Interviewer: The target is the putative septation protein SpoVG from Treponema denticola.

Target sequence: MEITEVRVQRVSPGNSLKAYANITFDDCFVLHNVRVIEGNDGLYIGMPSRKLSNGEFKNIAHPITAEFREKMTKAVLEVYEKTPIMPGQEAEI

Starting binder: SRSARLDRLGNEMQAAFRRYQRDLRYAREILGSPAAVRRVNYDFDRELNALMHEYDAVQAEPEDD

Computed backbone of the complex, before any changes:
């Protein structure tokens, strides 16, 4: 299964939550609301979830192998690092 | 303050991620167990999801003084 597109939308600076990501697999399936999180030791991702009636959270979709989770993480973070954070660039185009 | 609460939640998420990394390494390298890897991922996601829910709720609050 191949990751064929990643879109990143940056959020407000100064917080641990840095961005949301959408991941497209094999040009045919998209996963929304993946979160990009910054800790002191670097960046990582959180899977989209929903709150169950018992108050617990369950992933809507998630990798079931560590290798694929790492593949998703690498793909999202590569796009995140390339996403502009400089003010004014989008406003001039 | 709202900013201080978000910082504390960020620190809790970082601690969860560090535990995850350590436990994942143990499950993969020492146990070699796919079931153990799934349990480690489940525990991390459960903890992170609860923290992220609280983070989202705090972020949606009106700005304090």
């Amino acid at each position: 299964m191949e990751i064929t597109e990643v879109r990143v939308q940056r959020v407000s600076p100064g917080n641990s939550l840095k961005a949301y990501a959408n991941i497209t697999f094999d040009d045919c399936f998209v996963l929304h609301n993946v979160r990009v999180i910054e800790g002191n030791d670097g960046l990582y991702i959180g899977m989209p979830s929903r709150k169950l009636s018992n108050g617990e959270f369950k992933n809507i979709a998630h990798p079931i192998t560590a290798e694929f989770r790492e593949k998703m993480t690498k793909a999202v973070l590569e796009v995140y690092e390339k996403t502009p954070i400089m003010p004014g660039q989008e406003a001039e185009i | 303050s709202r900013s201080a609460r978000l910082d504390r939640l960020g620190n809790e998420m970082q601690a969860a991620f560090r535990r995850y990394q350590r436990d994942l390494r143990y499950a993969r390298e020492i146990l070699g167990s796919p079931a153990a890897v799934r349990r480690v991922n489940y525990d991390f996601d459960r903890e992170l999801n609860a923290l992220m829910h609280e983070y989202d709720a705090v972020q949606a609050e009106p700005e304090d003084d």

Designer: All structures here are modeled, so every effect on binding is a prediction, not a measurement.

Interviewer: The first step puts tyrosine in place of the binder's Phe17, on helix 1, and proline in place of Ala50, on helix 2. What happens?

Designer: The starting binder has no reliable placement, so the old contacts are unknown. The pair is predicted to improve binding and is kept. Tyr17 rests against the target's Tyr44, and Pro50 against its Phe57. Both rings plausibly suit these aromatic partners, but neither earns the credit alone.

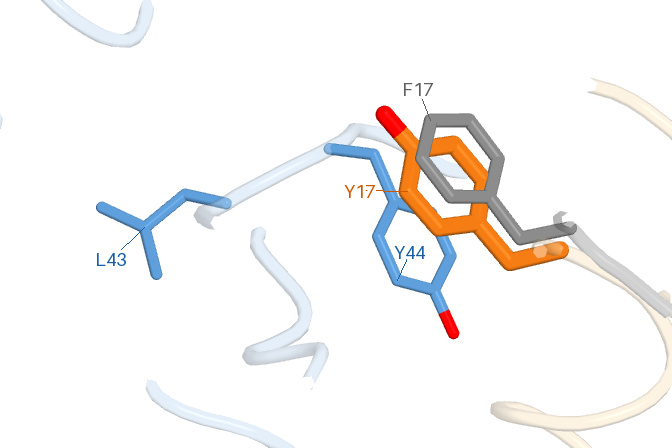
Tyrosine in place of Phe17 near target Leu43 and Tyr44, with the old side chain gray, the new one orange and target residues blue. These views use one predicted model apiece and draw its polar contacts as dashes; the text goes by what most predictions agree on, which may be fewer bonds.

Interviewer: What about asparagine in place of the binder's Asp45, with alanine in place of Pro50?

Designer: Asp45, on helix 2, hydrogen-bonds to target Asn59 and forms a salt bridge with target Arg69, while Pro50 meets target Phe57. Predicted binding is greatly impaired, and no dependable pose remains. Losing the charge, the ring or both could be responsible.

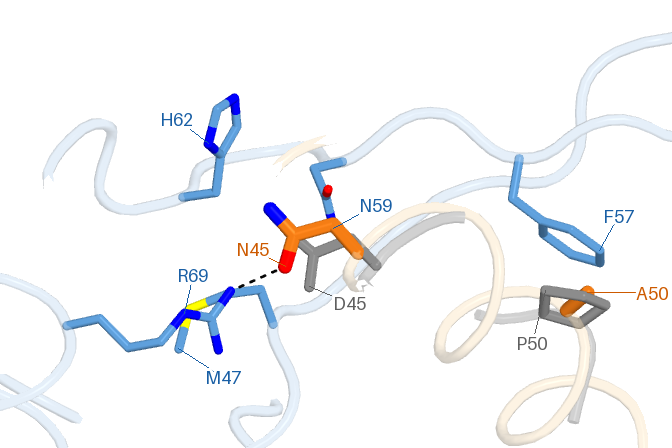
Asparagine in place of Asp45 and alanine in place of Pro50, near target Phe57, Asn59 and Arg69.

Interviewer: And glutamine in place of Asn41, on the binder's helix 2?

Designer: Asn41 only grazes target Ala66 and Arg69. This substitution is predicted to improve binding and carries forward. Gln41 lies against Ala66 and hydrogen-bonds to the target backbone at Ile64, probably because the extra methylene brings its amide within reach.

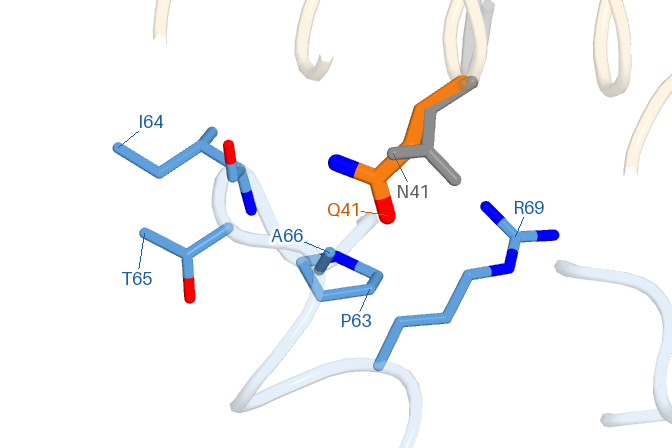
Glutamine in place of Asn41, near target Ile64, Ala66 and Arg69.

Interviewer: Suppose the binder takes aspartate in place of Gln14 and asparagine in place of Gln41.

Designer: Gln14, on helix 1, touches target Asn40, and Gln41 holds that backbone bond. Predicted binding is about unchanged, so neither is kept. Asp14 hydrogen-bonds to Asn40's side chain and backbone, while Asn41 gives up the bond to Ile64. A gain may be offsetting a loss.

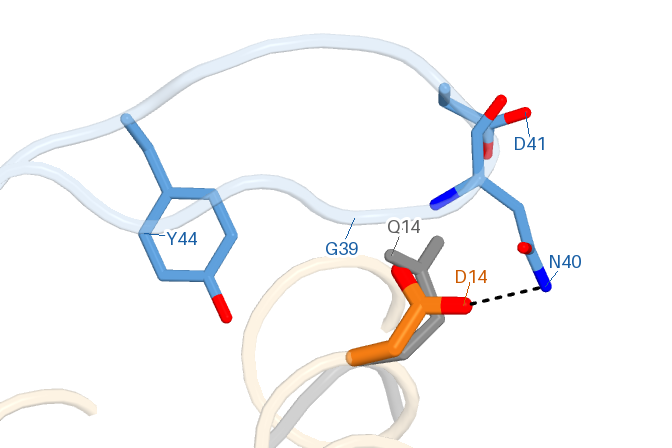
Aspartate in place of Gln14, near target Gly39 and Asn40.

Interviewer: How does the binder fare with phenylalanine in place of Tyr17 and aspartate in place of His53?

Designer: Tyr17 contacts target Tyr44. His53, on helix 2, hydrogen-bonds to the side chain and backbone of target Ser49 and leans on target Phe57. This step is predicted to impair binding. Both aromatic contacts survive, but the Ser49 bonds vanish, perhaps because aspartate is short and cannot donate hydrogen bonds. Binder Gln41 also loses its backbone bond, so the cause is uncertain.

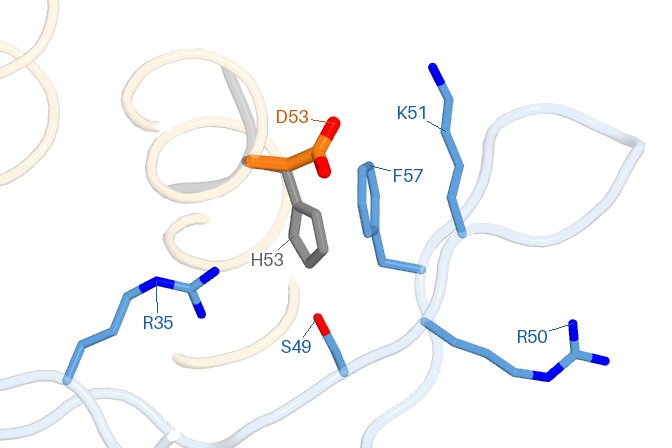
Aspartate in place of His53, near target Ser49 and Phe57.

Interviewer: What if phenylalanine in place of the binder's Tyr17 comes with arginine in place of Pro50?

Designer: The old residues sit against target Tyr44 and Phe57, respectively. The pair is predicted to impair binding. Phe17 keeps its partner, but Arg50 hardly reaches Phe57, and binder Met13 and Gln41 lose contacts. A long, charged chain may fit here less well than a compact ring.

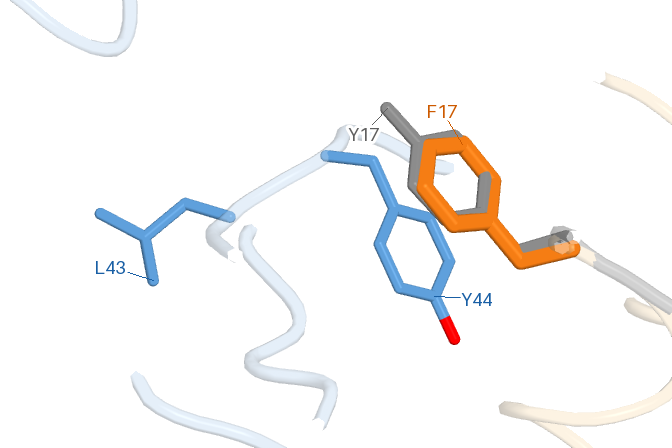
Phenylalanine in place of Tyr17, near target Leu43 and Tyr44.

Interviewer: And aspartate in place of the binder's Gln14, alongside arginine in place of Pro50?

Designer: Gln14 touches target Asn40, and Pro50 target Phe57. Relative to the best design so far, predicted binding is impaired. Asp14 makes its hydrogen bonds, but Arg50 only brushes Phe57, and the same Met13 and Gln41 contacts disappear. Arginine, common to both steps, is the likelier cause.

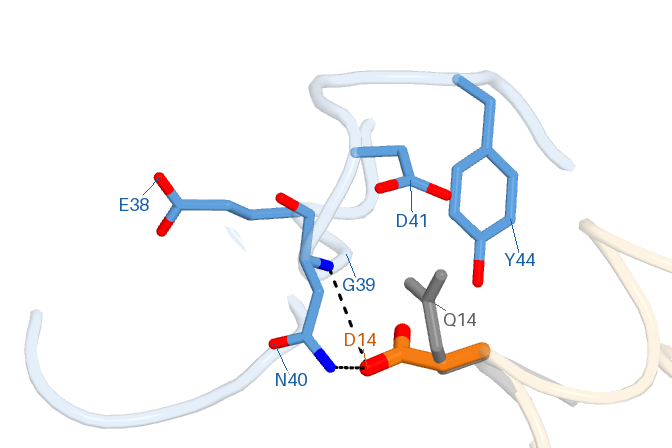
Aspartate in place of Gln14, near target Gly39 and Asn40.

Interviewer: What does methionine in place of Gln59 do, late in the binder's helix 2?

Designer: Gln59 skims target Leu17. Predicted binding stays about level, and the substitution is not kept. Met59 just brushes target Asn15, suggesting that this position is too peripheral to matter much.

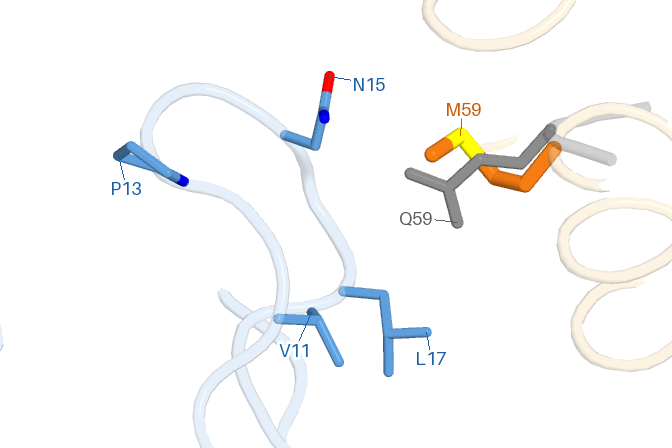
Methionine in place of Gln59, near target Asn15 and Leu17.

Interviewer: How about phenylalanine in place of the binder's Tyr17 on its own?

Designer: Tyr17 lies against target Tyr44. There is essentially no change in predicted binding, and tyrosine stays. Phe17 makes the same contact, so the hydroxyl seems dispensable. That points to binder positions 50 and 53 in the earlier pairs. Gln41's backbone bond disappears here too, so its loss alone need not be costly.

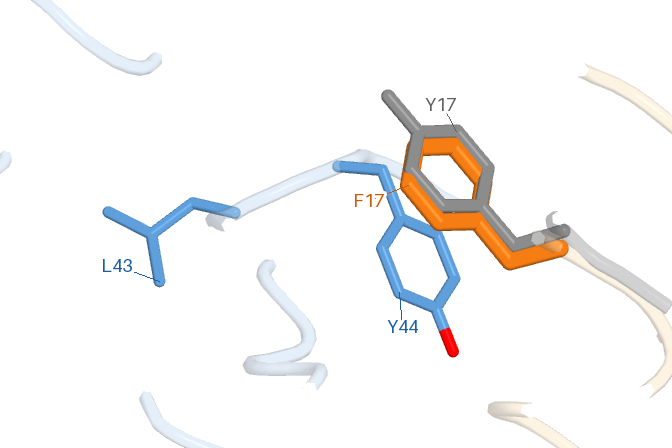
Phenylalanine in place of Tyr17, near target Leu43 and Tyr44.

Interviewer: What follows from tryptophan in place of the binder's Gln41?

Designer: Gln41 bonds to target Ile64 and touches target Ala66. Tryptophan is predicted to impair binding severely. It spreads over target Ile64, Thr65, Ala66 and Arg69, without the hydrogen bond. Elsewhere, binder Phe44 leaves Arg69, and binder Arg28 and Tyr55 lose polar contacts. The bulky ring may be shifting the whole binder.

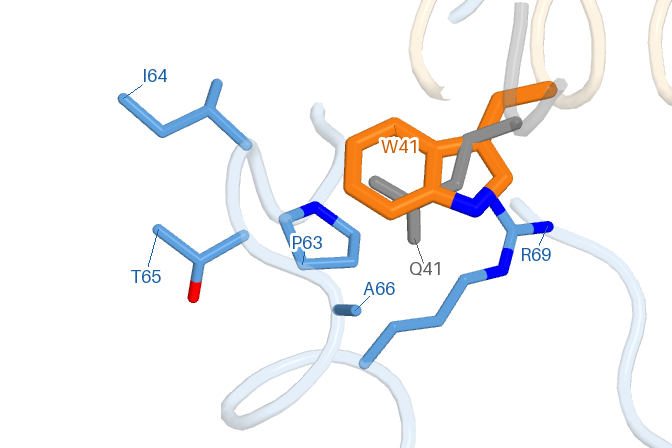
Tryptophan in place of Gln41, near target Ile64, Thr65, Ala66 and Arg69.

Interviewer: Consider aspartate in place of both Gln14 and Tyr42 on the binder.

Designer: Gln14 meets target Asn40, while Tyr42, on helix 2, has no lasting target contact. Together the substitutions are predicted to improve binding, and both join the best design so far. Asp14 fits against the target's loop at Gly39 and Asn40, hydrogen-bonding to the latter's backbone and side chain, whose donors plausibly suit a carboxylate. Asp42 finds no steady partner, but its contribution cannot be separated out.

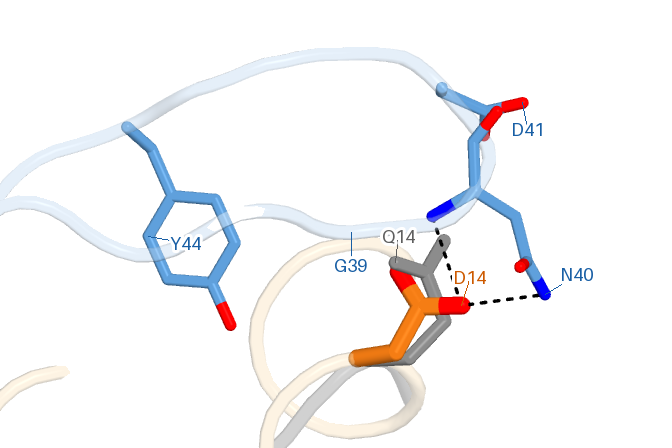
Aspartate in place of Gln14, near target Gly39 and Asn40.

Interviewer: What about isoleucine in place of the binder's Met13, with tyrosine in place of Gln41?

Designer: Met13, on helix 1, touches target Ile37, and its backbone bonds to target Tyr44. Gln41 bonds to target Ile64. Predicted binding is sharply impaired, leaving no trustworthy pose. An aromatic at 41 may again be too bulky, though branched isoleucine could also disturb the fit.

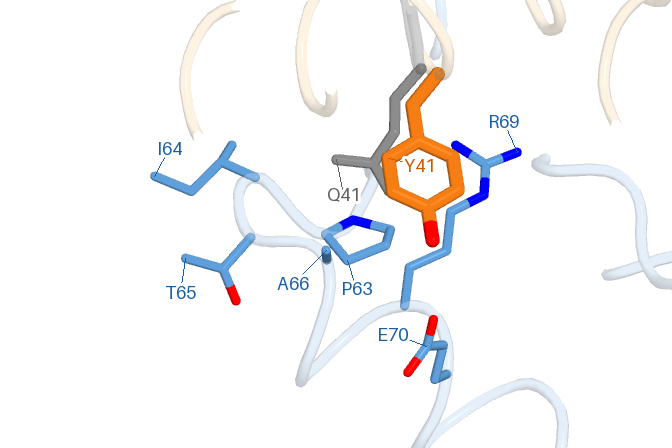
Tyrosine in place of Gln41, near target Ile64, Ala66 and Arg69.

Interviewer: And glutamate in place of Asp7 with phenylalanine in place of Tyr17, both on the binder's helix 1?

Designer: Asp7 has no regular partner, and Tyr17 contacts target Tyr44. Predicted binding holds about steady, so neither carries forward. Glu7 remains unengaged and Phe17 preserves the ring contact, as seems reasonable for such conservative substitutions.

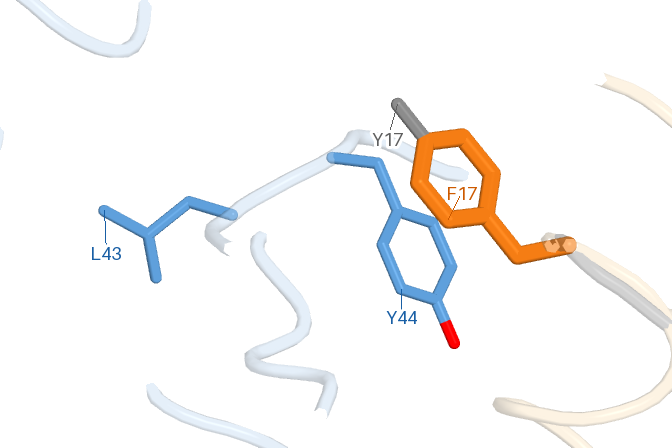
Phenylalanine in place of Tyr17, near target Leu43 and Tyr44.

Interviewer: How does valine in place of the binder's Pro50 compare?

Designer: Pro50 rests on target Phe57. Valine is predicted to impair binding. It still touches Phe57, but binder Met13, Phe44 and Met52 lose packing against target Ile37, Arg69 and Gly46, respectively. Proline's constrained backbone may shape the helix so that these residues meet their partners.

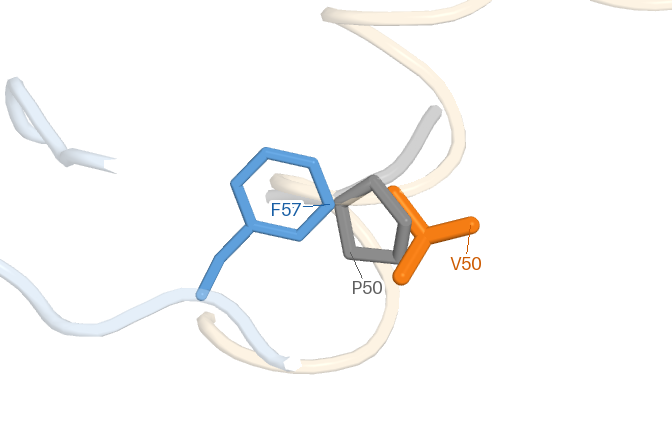
Valine in place of Pro50, near target Phe57.

Interviewer: Suppose the binder has aspartate in place of Gly10 and asparagine in place of His53.

Designer: Gly10, on helix 1, grazes target Ser16, and His53 engages target Ser49 and Phe57. The combination is predicted to impair binding. Asp10 gains a hydrogen bond to Ser16. Asn53 keeps both partners but misses the Ser49 backbone, and binder Met13 loses its contacts. Either crowding at 10 or shorter reach at 53 could explain it.

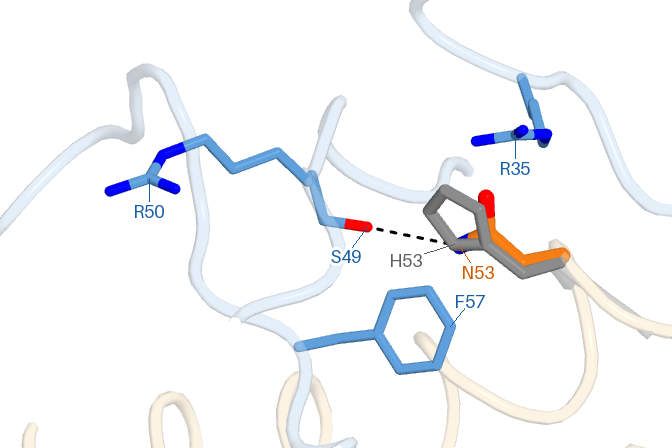
Asparagine in place of His53, near target Ser49 and Phe57.

Interviewer: What happens with methionine in place of the binder's Tyr17 and tryptophan in place of His53?

Designer: Tyr17 meets target Tyr44, while His53 bonds to target Ser49 and touches target Phe57. Predicted binding is impaired. Met17 still meets Tyr44. Trp53 keeps both partners and adds target Arg50 and Lys51, yet lacks the bond to Ser49's backbone. Every replacement for histidine loses that bond, suggesting it matters, although none appears alone.

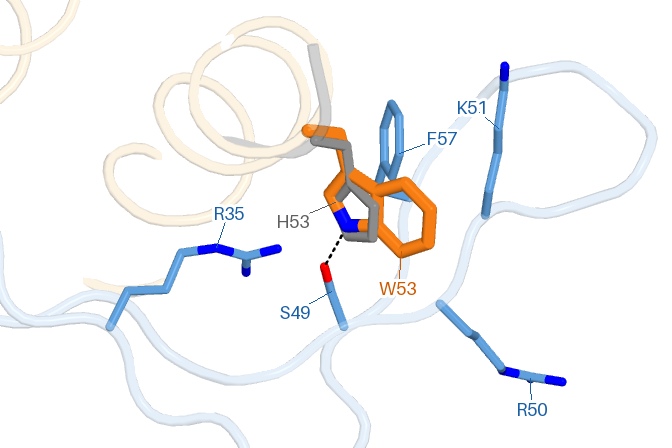
Tryptophan in place of His53, near target Ser49, Arg50, Lys51 and Phe57.

Interviewer: Which design is best overall?

Designer: The one carrying Asp14, Tyr17, Gln41, Asp42 and Pro50. This set is predicted to improve binding greatly over the start, with moderate confidence in the modeled interface.

Final binder: SRSARLDRLGNEMDAAYRRYQRDLRYAREILGSPAAVRRVQDDFDRELNPLMHEYDAVQAEPEDD

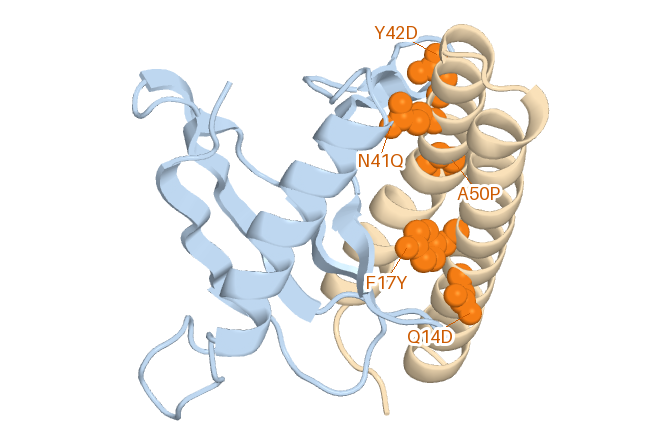
The final complex, with the target pale blue, the binder pale orange and side chains that differ from the start as orange spheres.

Interviewer: What does this target want from a binder?

Designer: On binder helix 1, the predictions favor an aromatic ring at 17 against target Tyr44, with or without a hydroxyl. They also favor Met13 against target Ile37, and Asp14 beside target Asn40, at least when Asp42 accompanies it.

On helix 2, they favor glutamine at 41 reaching the target backbone, aspartate at 45 facing target Arg69, proline at 50 against target Phe57, and histidine at 53 bonding to target Ser49. The single substitutions at 41 and 50 give the clearest evidence.

Untested binder residues also carry the modeled interface. Phe44, Leu48 and Met52 supply nonpolar packing around target Ile37 and Tyr44, Asn49 and Tyr55 add hydrogen bonds, and Arg28 and Asp56 pair with opposite charges.

The predictions disfavor bulky aromatics at binder position 41 and arginine or valine at 50, and they suggest caution in replacing Asp45 or His53. They favor side chains that preserve the fit of both helices over ones that simply touch more of the target.